# A nanobody against acyl-CoA thioester hydrolase

The target is an acyl-CoA thioester hydrolase from Arcobacteraceae.

Target sequence: MQIRVYYEDTDAGGVVYHANYLKYCERARSEFFFQAGLTPVIDDAHFVIRKMDCDFLKSAFFADMLDVTSRIEIINRASFVMIQEIKRNGEVLFRTRATLVLAKDGKPKKIDSNIKDLLQSLFAKIEQ

Starting nanobody, numbered sequentially along the chain: EVQLVESGGGLVQPGGSLTLSCAASGFLVSSFGMAWYRQAPGKKRELVAGILRDGRTFYMDSVKGRFTISRDNAKNSVYLQMNSLRAEDTAVYYCATLEDEGGISEYVWGQGTLVTVSS

In silico complex, binder last:
């Protein structure tokens, strides 16, 4: 997924404020659903970040065109782990390993076989 | 052994229709999520449509309203009905399932079938 850096994402020096990398990652995750005519709501549950491990490697700047890649590392009974990278011209600027849960009515929702099938179809890593 | 075999591709004019078939062996199509992907020349393979074990379907925006995925459990097959075809639908089409054995997920792919939309 490609994202343009706008002034709203930067400080006065045109450098992206680090919290906005998390927003770019969220947009990229949601876009997989939108492109399939869905929303990121599954059986009335929505995604919640339980944990993120973030590497801030290099700065992004105003007007940069960023490429956000997303892949599922593992799907557990009640959570799944996603690896996302933000790149500029193939160079990794930011990397995260995020643990996500589905939440409904304030409680974790089990990732059943249908939800697993959907996630794997949407976030399939397809190598040529 | 698990295998998927796609068929039904060919040359068709813009606005035409094709039905792709995916015959499965070694597993039941009712027991797994199934999906169609396509790869145009010089592009990455992309999701087209999917069907979940419980029968729910989803489609990429570019094909929604034109393509229909279906499953026939008696024939152990998955279909992609493609209507109102456009030049940009030209690609090799693959059916796939995710084999979930031993806690490790692995895709099972067919060999693909070529669809060419040209006047």
């Amino acid at each position: 997924m490609q994202i343009r850096v706008y002034y709203e994402d930067t400080d006065a020096g045109g450098v992206v404020y680090h919290a906005n990398y998390l927003k770019y990652c969220e947009r990229a995750r949601s876009e997989f659903f939108f492109q399939a005519g869905l929303t990121p709501v599954i059986d009335d549950a929505h995604f919640v970040i339980r944990k993120m491990d973030c590497d801030f490697l290099k700065s992004a700047f105003f007007a940069d065109m960023l490429d956000v890649t997303s892949r599922i590392e593992i799907i557990n009974r009640a959570s799944f782990v996603m690896i996302q990278e933000i790149k500029r011209n193939g160079e990794v600027l930011f990397r995260t390993r995020a643990t996500l849960v589905l939440a409904k009515d304030g409680k974790p929702k089990k990732i059943d076989s249908n939800i697993k099938d959907l996630l794997q179809s949407l976030f399939a890593k397809i190598e040529q | 052994e698990v295998q998927l075999v796609e068929s039904g591709g060919g040359l068709v004019q813009p606005g035409g229709s094709l039905t792709l078939s995916c015959a499965a062996s070694g597993f039941l199509v009712s027991s797994f999520g199934m999906a169609w992907y396509r790869q145009a020349p010089g592009k990455k393979r992309e999701l087209v449509a999917g069907i979940l074990r419980d029968g729910r379907t989803f489609y990429m925006d570019s094909v929604k309203g034109r393509f229909t995925i279906s499953r026939d459990n008696a024939k152990n097959s998955v279909y992609l009905q493609m209507n109102s075809l456009r030049a940009e639908d030209t690609a090799v089409y693959y059916c796939a399932t995710l084999e979930d054995e031993g806690g490790i997920s692995e895709y099972v792919w067919g060999q693909g079938t070529l669809v060419t939309v040209s006047s």

Nothing here is measured in a lab: the structures are predictions, and each effect is judged from the computed interface.

## The CDRs along the target helix from S113 to S121

What R53Y does to predicted binding is weaken it severely. In the starting design, our first parent, R53 of CDR2 lies against target S113, makes a backbone hydrogen bond to target N114 and forms a salt bridge with target D117. The tyrosine design cannot be placed reliably on the target. A neutral ring cannot replace arginine's charge beside an aspartate, so the lost salt bridge is the likely cause. R53 stays.

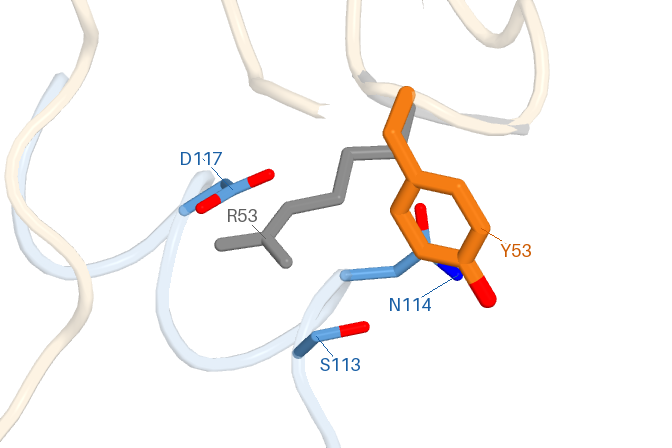
R53Y laid onto the parent's pose, with the old side chain in gray, the new one in orange and target S113, N114 and D117 in blue. These views use one predicted model apiece and draw its polar contacts as dashes; the description keeps to bonds found in a majority of the models.

The computed outcome of Y107Q, in CDR3, is a much less stable complex. The parent's Y107 hydrogen-bonds to the backbone of target Q120 and rests on target A124, whereas glutamine yields no dependable binding mode. Glutamine can still make hydrogen bonds, which suggests that what it lacks is the ring's nonpolar surface. The parent is kept.

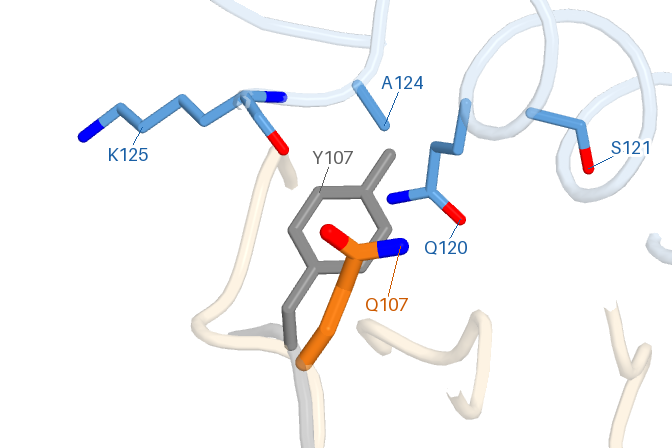
Y107Q beside target Q120, S121, A124 and K125.

Here we examine G33L, in CDR1, and predicted binding is enhanced by it. Glycine offers only a backbone hydrogen bond to target D117. Leucine trades that for packing against target D117 and S121, plausibly filling space that glycine leaves empty.

Elsewhere, binder K64 now touches target G37 and hydrogen-bonds to its backbone, while binder Y37, L47 and L52 lose contact with target A124, L122 and D117, respectively. The gain may therefore owe something to a resettling of the whole nanobody. This design becomes the parent.

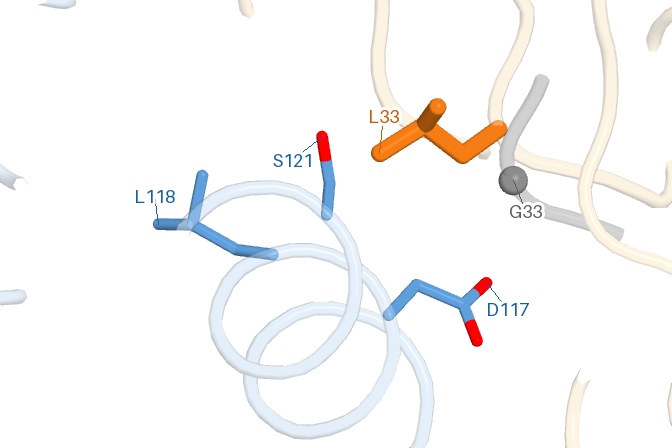
G33L with target D117, L118 and S121.

Relative to the new parent, L98Y seems to strongly disfavor complex formation in the prediction. L98 of CDR3 nestles against target Q120 and S121, and with tyrosine there no convincing complex emerges. My inference is that a long, rigid ring with a polar tip fits poorly in a space suited to a compact aliphatic group. We keep leucine.

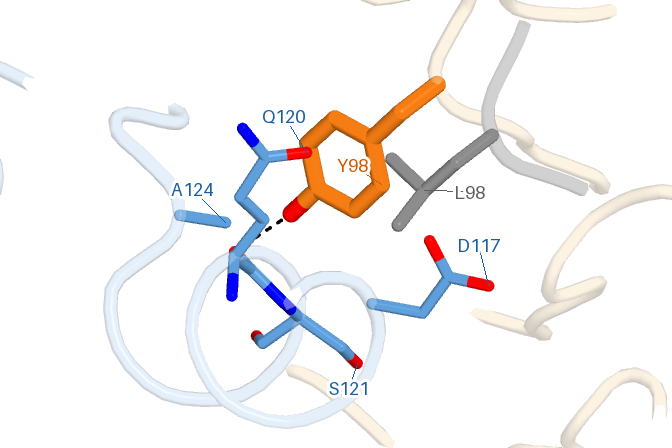
L98Y near target D117, Q120, S121 and A124.

If I had to sum up the prediction for Y107R in a word, it would be worse, and by a wide margin. In this parent, Y107 hydrogen-bonds to the backbone of target S121 and covers target A124 and I126. The arginine design has no trustworthy placement. Those last two neighbors are nonpolar and would offer little compensation for partly burying a charge, so the mismatch is probably chemical. The mutation is dropped.

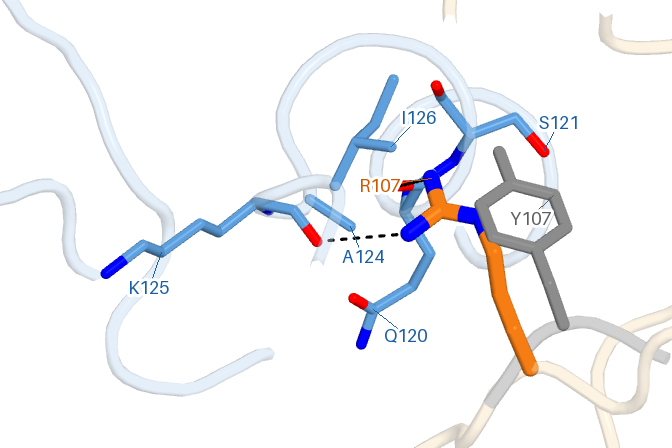
Y107R among target Q120, S121, A124, K125 and I126.

## Around target D43, N114 and D117

Relative to the parent, R56G probably binds far worse, going by the prediction. R56 reaches from CDR2 to form a salt bridge with D43, in a target loop, and without it the nanobody's position becomes uncertain. Glycine removes the charge and also loosens the backbone, and this design cannot separate those effects. R56 is retained.

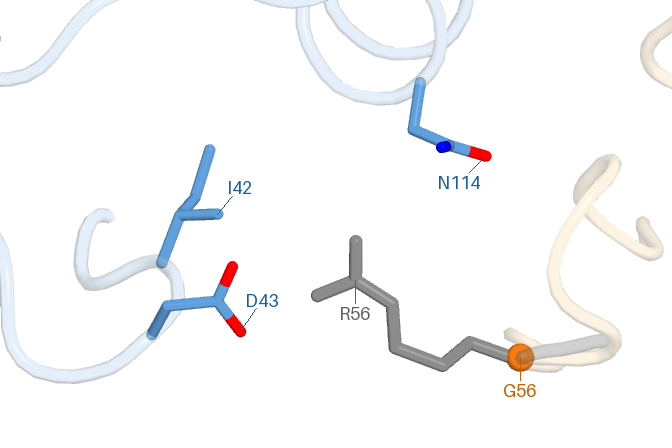
R56G overlaid on the parent's pose, with target I42, D43 and N114.

What L98Q does to modelled binding is weaken it sharply. Leucine's packing against target Q120 and S121 gives way to a complex too uncertain to interpret. Glutamine is much closer to leucine in size than tyrosine is, so bulk alone is unlikely to explain both results. This CDR3 position seems to need nonpolar character as well as the appropriate shape, and the parent stands.

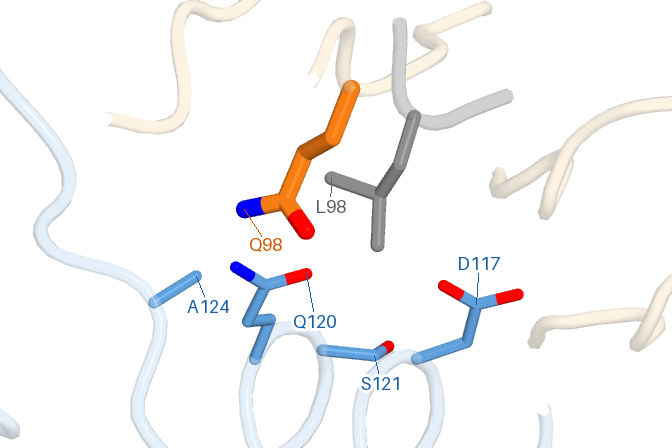
L98Q alongside target D117, Q120, S121 and A124.

The predicted outcome of L33D is a greatly destabilized complex. The parent's L33 lies over target D117 and S121, but the aspartate design finds no well-defined seat. The mutation removes nonpolar surface and would put a carboxylate next to that of target D117, so repulsion is a reasonable explanation. L33 carries forward.

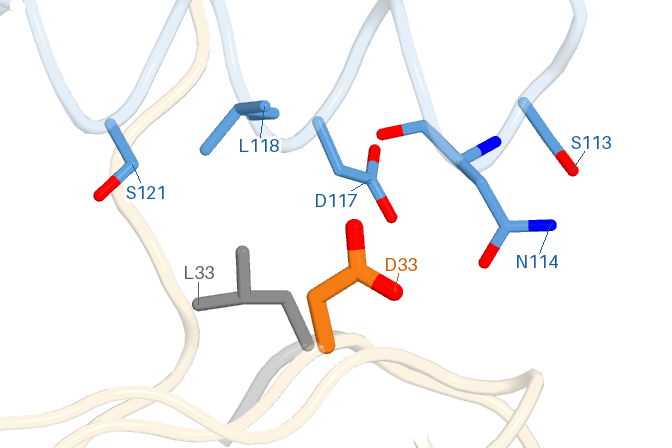
L33D placed on the parent's pose, with target S113, N114, D117, L118 and S121.

Here the mutation is D54N, in CDR2, and expected binding is greatly diminished by it. D54 leans on target N114 and makes a backbone hydrogen bond to it. Asparagine ought to manage the same, yet the design has no reliable docking arrangement. The contacts do not explain so large an effect, though the charge might help shape the loop between binder R53 and R56. The parent keeps D54.

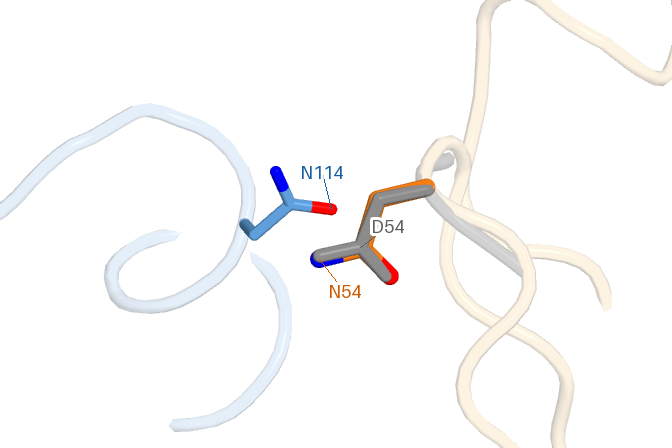
D54N superimposed on the parent's pose, next to target N114.

Relative to the parent, F32R seems to strongly favor formation of the modelled complex. F32, in CDR1, has no consistent contact with the target, and arginine only grazes target D117. Next door, binder L33 gains a backbone hydrogen bond to that aspartate. Binder L47 also picks up target A36, while the salt bridge from binder D100 to target K116 disappears.

So marginal a direct contact hardly accounts for the size of the gain. Extra positive charge near target D117, or better seating of CDR1, may contribute. The parent is now F32R+G33L.

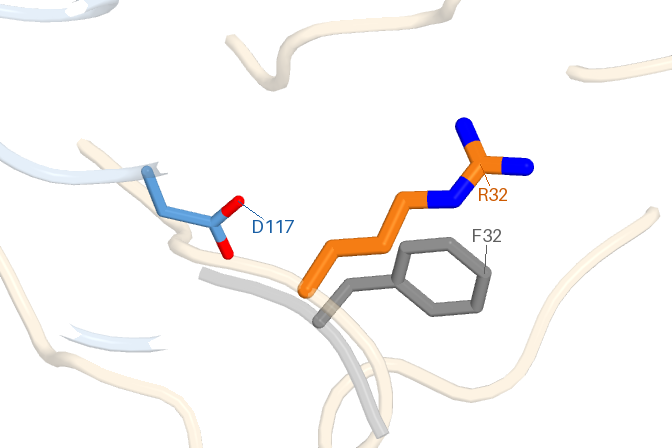
F32R and target D117.

## CDR3 beside target Q120, S121 and A124

Summed up in a word, the prediction for Y107W is neutral. Tyrosine in this parent hydrogen-bonds to both the backbone and the side chain of target S121, and contacts target A124 and I126. Tryptophan simply lies against target S121 and A124. Giving up the hydrogen bonds at no evident cost suggests that nonpolar coverage can substitute for them. With nothing gained, the parent keeps tyrosine.

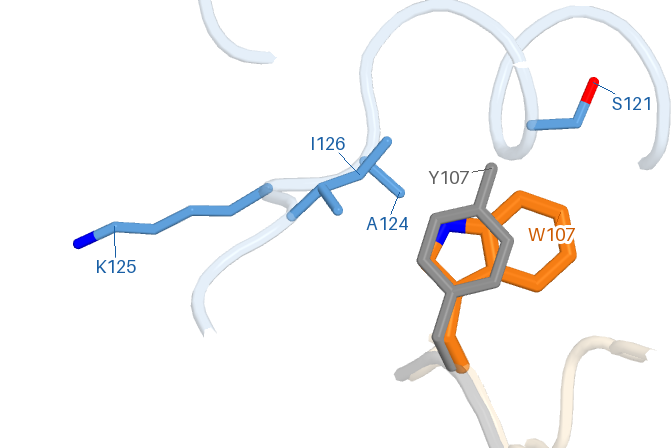
Y107W with target S121, A124, K125 and I126.

Compared with the parent, L98N probably binds worse, as computed. Leucine touches target Q120 and S121, while the polar asparagine keeps only Q120. A new backbone hydrogen bond from binder E101 to target K116 apparently does not make up the difference, and the design is set aside. This again points to a need for aliphatic packing. The penalty is milder than for glutamine or tyrosine, but the parent has changed, so I would not rank those side chains on that basis.

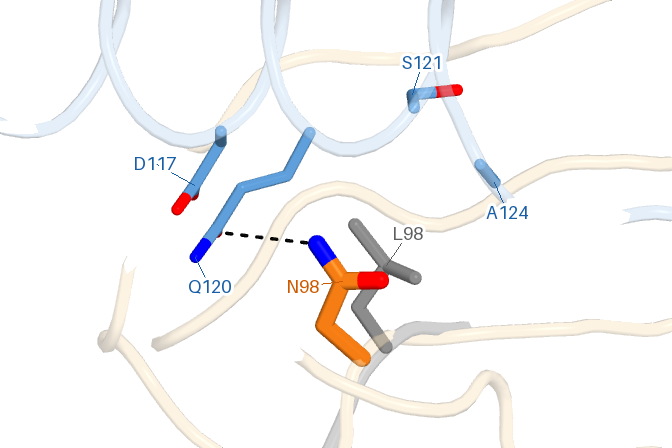
L98N beside target D117, Q120, S121 and A124.

## The face spanning target A36, L118 and S121

What F58Y does to predicted binding is strengthen it. Either ring at this CDR2 position sits on the nonpolar patch formed by target A36, L38 and L118. The contacts are unchanged and the added hydroxyl shows no new hydrogen bond to the target, so they leave the improvement unexplained. The parent becomes F32R+G33L+F58Y.

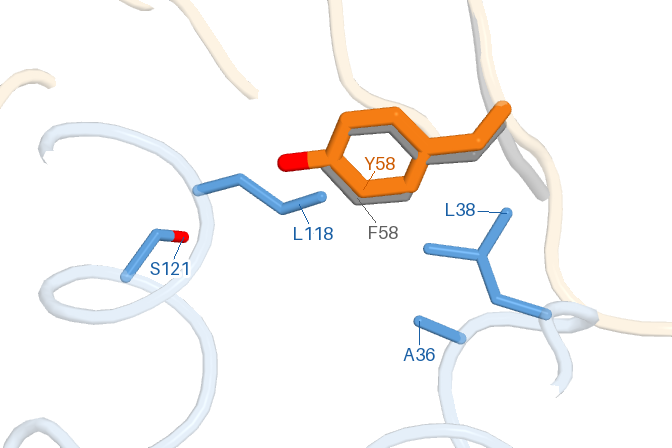
F58Y near target A36, L38, L118 and S121.

The modelled outcome of L33R is a far less stable complex. L33 packs against target D117 and S121 and makes a backbone hydrogen bond to D117, whereas arginine leaves the binding mode unresolved. One might expect a positive charge to pair well with the aspartate, but both charges have now fared badly here. The site appears to suit a moderately sized nonpolar group that can be buried cheaply against the helix. Leucine remains.

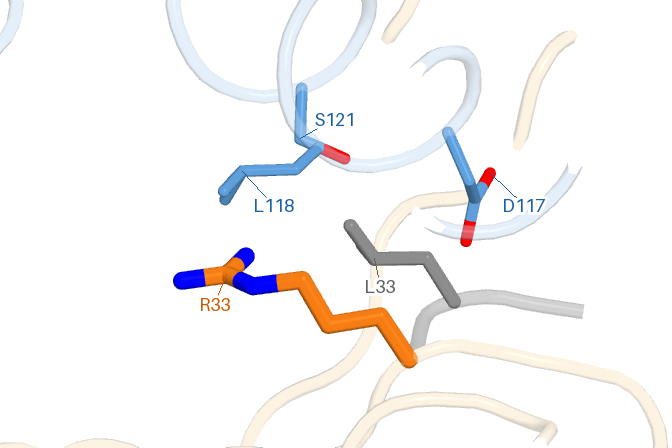
L33R with target D117, L118 and S121.

Here we look at Y58S, and computed binding is much diminished by it. Tyrosine spans target A36, L38 and L118, and the serine design cannot be docked with any certainty. Serine keeps a hydroxyl but lacks the ring shared by phenylalanine and tyrosine, which implies that covering the patch is this residue's main job. Y58 stays.

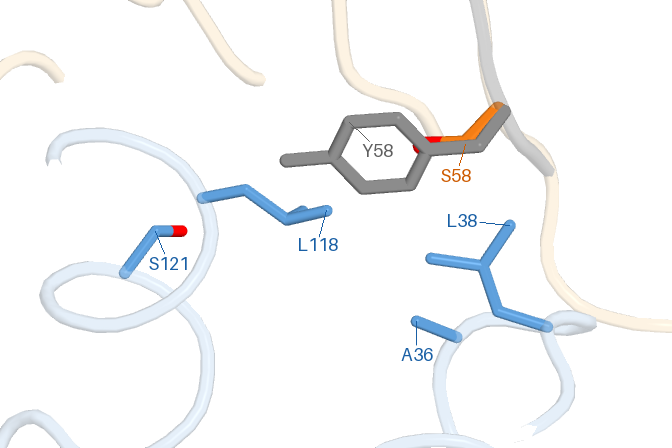
Y58S laid onto the parent's pose, with target A36, L38, L118 and S121.

## The central helix and its flanking loops

Relative to the parent, Y107L seems to favor complex formation in the prediction. Tyrosine hydrogen-bonds to target S121 and packs against target S121, A124 and I126, while leucine contacts only A124. Around it, however, binder Y37 gains a hydrogen bond to target S121, binder L98 reaches target D117, and binder I104 meets target I72. Binder S105 loses its packing against target Q120.

A smaller hydrophobic residue may let its neighbors settle closer. That fits the series at this position, where tyrosine, tryptophan and leucine are accommodated and glutamine and arginine are not. Y107L joins the parent.

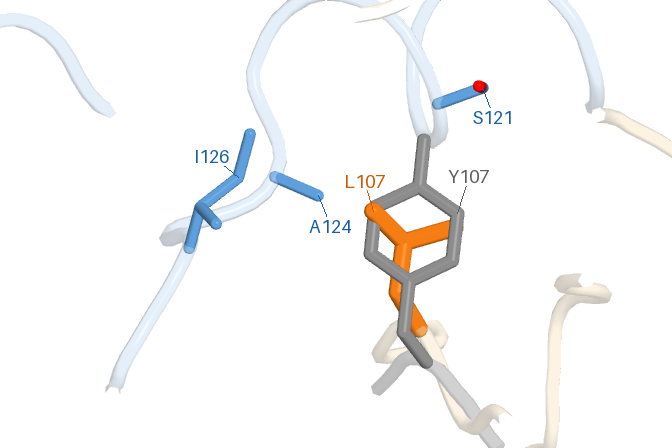
Y107L alongside target S121, A124 and I126.

My one word for the predicted effect of Y59V would be worse, and greatly so. Tyrosine and valine alike only brush target A36 and G37 from this CDR2 position, so direct contacts do not explain it. Nearby, though, binder L47 and Y58 both lose target A36, and binder K64 loses its hydrogen bond to the backbone of target G37.

New hydrogen bonds to target S121, from binder Y37 to its backbone and from binder Y58, do not compensate, nor does a contact between binder K44 and target Q128. I suspect Y59 supports the surface that meets target A36 and G37. The parent is unchanged.

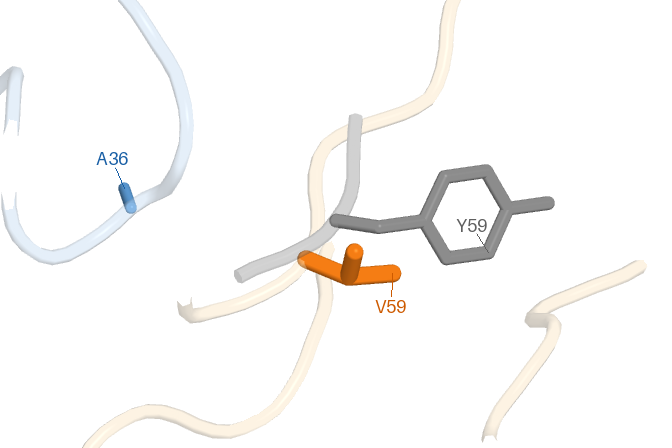
Y59V next to target A36.

Against the current parent, L33D probably binds far worse, according to the prediction. Leucine provides a backbone hydrogen bond to target D117 and packing on target D117 and S121, and aspartate again gives no credible complex. The mutations adopted since its earlier test, including the adjacent binder R32, do not appear to offset an acid facing an acid. L33 is kept.

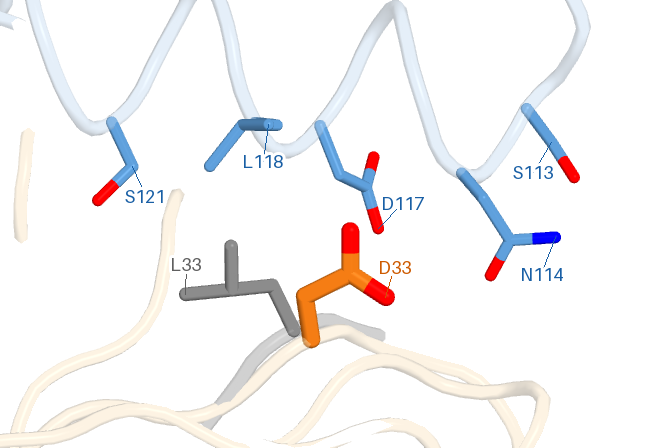
L33D overlaid on the parent's pose, with target S113, N114, D117, L118 and S121.

## The interface as a whole

The best-ranked design is F32R+G33L+F58Y+Y107L. It is predicted to bind far better than the start, and its interface is modelled with confidence.

Final sequence: EVQLVESGGGLVQPGGSLTLSCAASGFLVSSRLMAWYRQAPGKKRELVAGILRDGRTYYMDSVKGRFTISRDNAKNSVYLQMNSLRAEDTAVYYCATLEDEGGISELVWGQGTLVTVSS

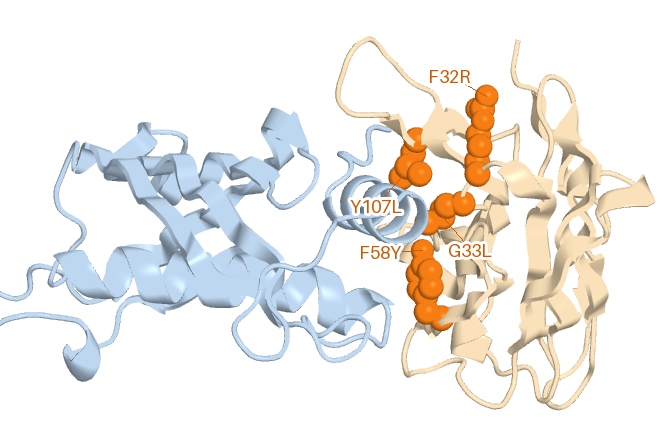
The whole final complex, with the target in pale blue, the binder in pale orange and the side chains that differ from the start as orange spheres.

The predictions favor a binder that lays nonpolar side chains along the target helix from S113 to S121 and meets the nearby acids with arginines. On the binder, that means leucine at 33 and 98, an aromatic ring at 58, preferably tyrosine, and a hydrophobic residue at 107, where leucine ranks highest of those tried. Binder R53 pairs with target D117, binder R56 pairs with target D43, and arginine is preferred to phenylalanine at binder position 32. Binder D54 and Y59 matter more than their direct contacts suggest.

In the final model, binder Y37, R45 and W109 also gather around target I126, and binder I104 lies along the target strand from I72 to I75, although no mutation tests these positions.

The predictions argue against either charge at binder position 33, polar or bulky replacements at 98, glutamine or arginine at 107, and removing the rings at 58 and 59 or the charges at 53, 54 and 56. At the packing positions along the helix, they favor a good nonpolar fit over a side chain that merely offers a charge or a hydrogen bond.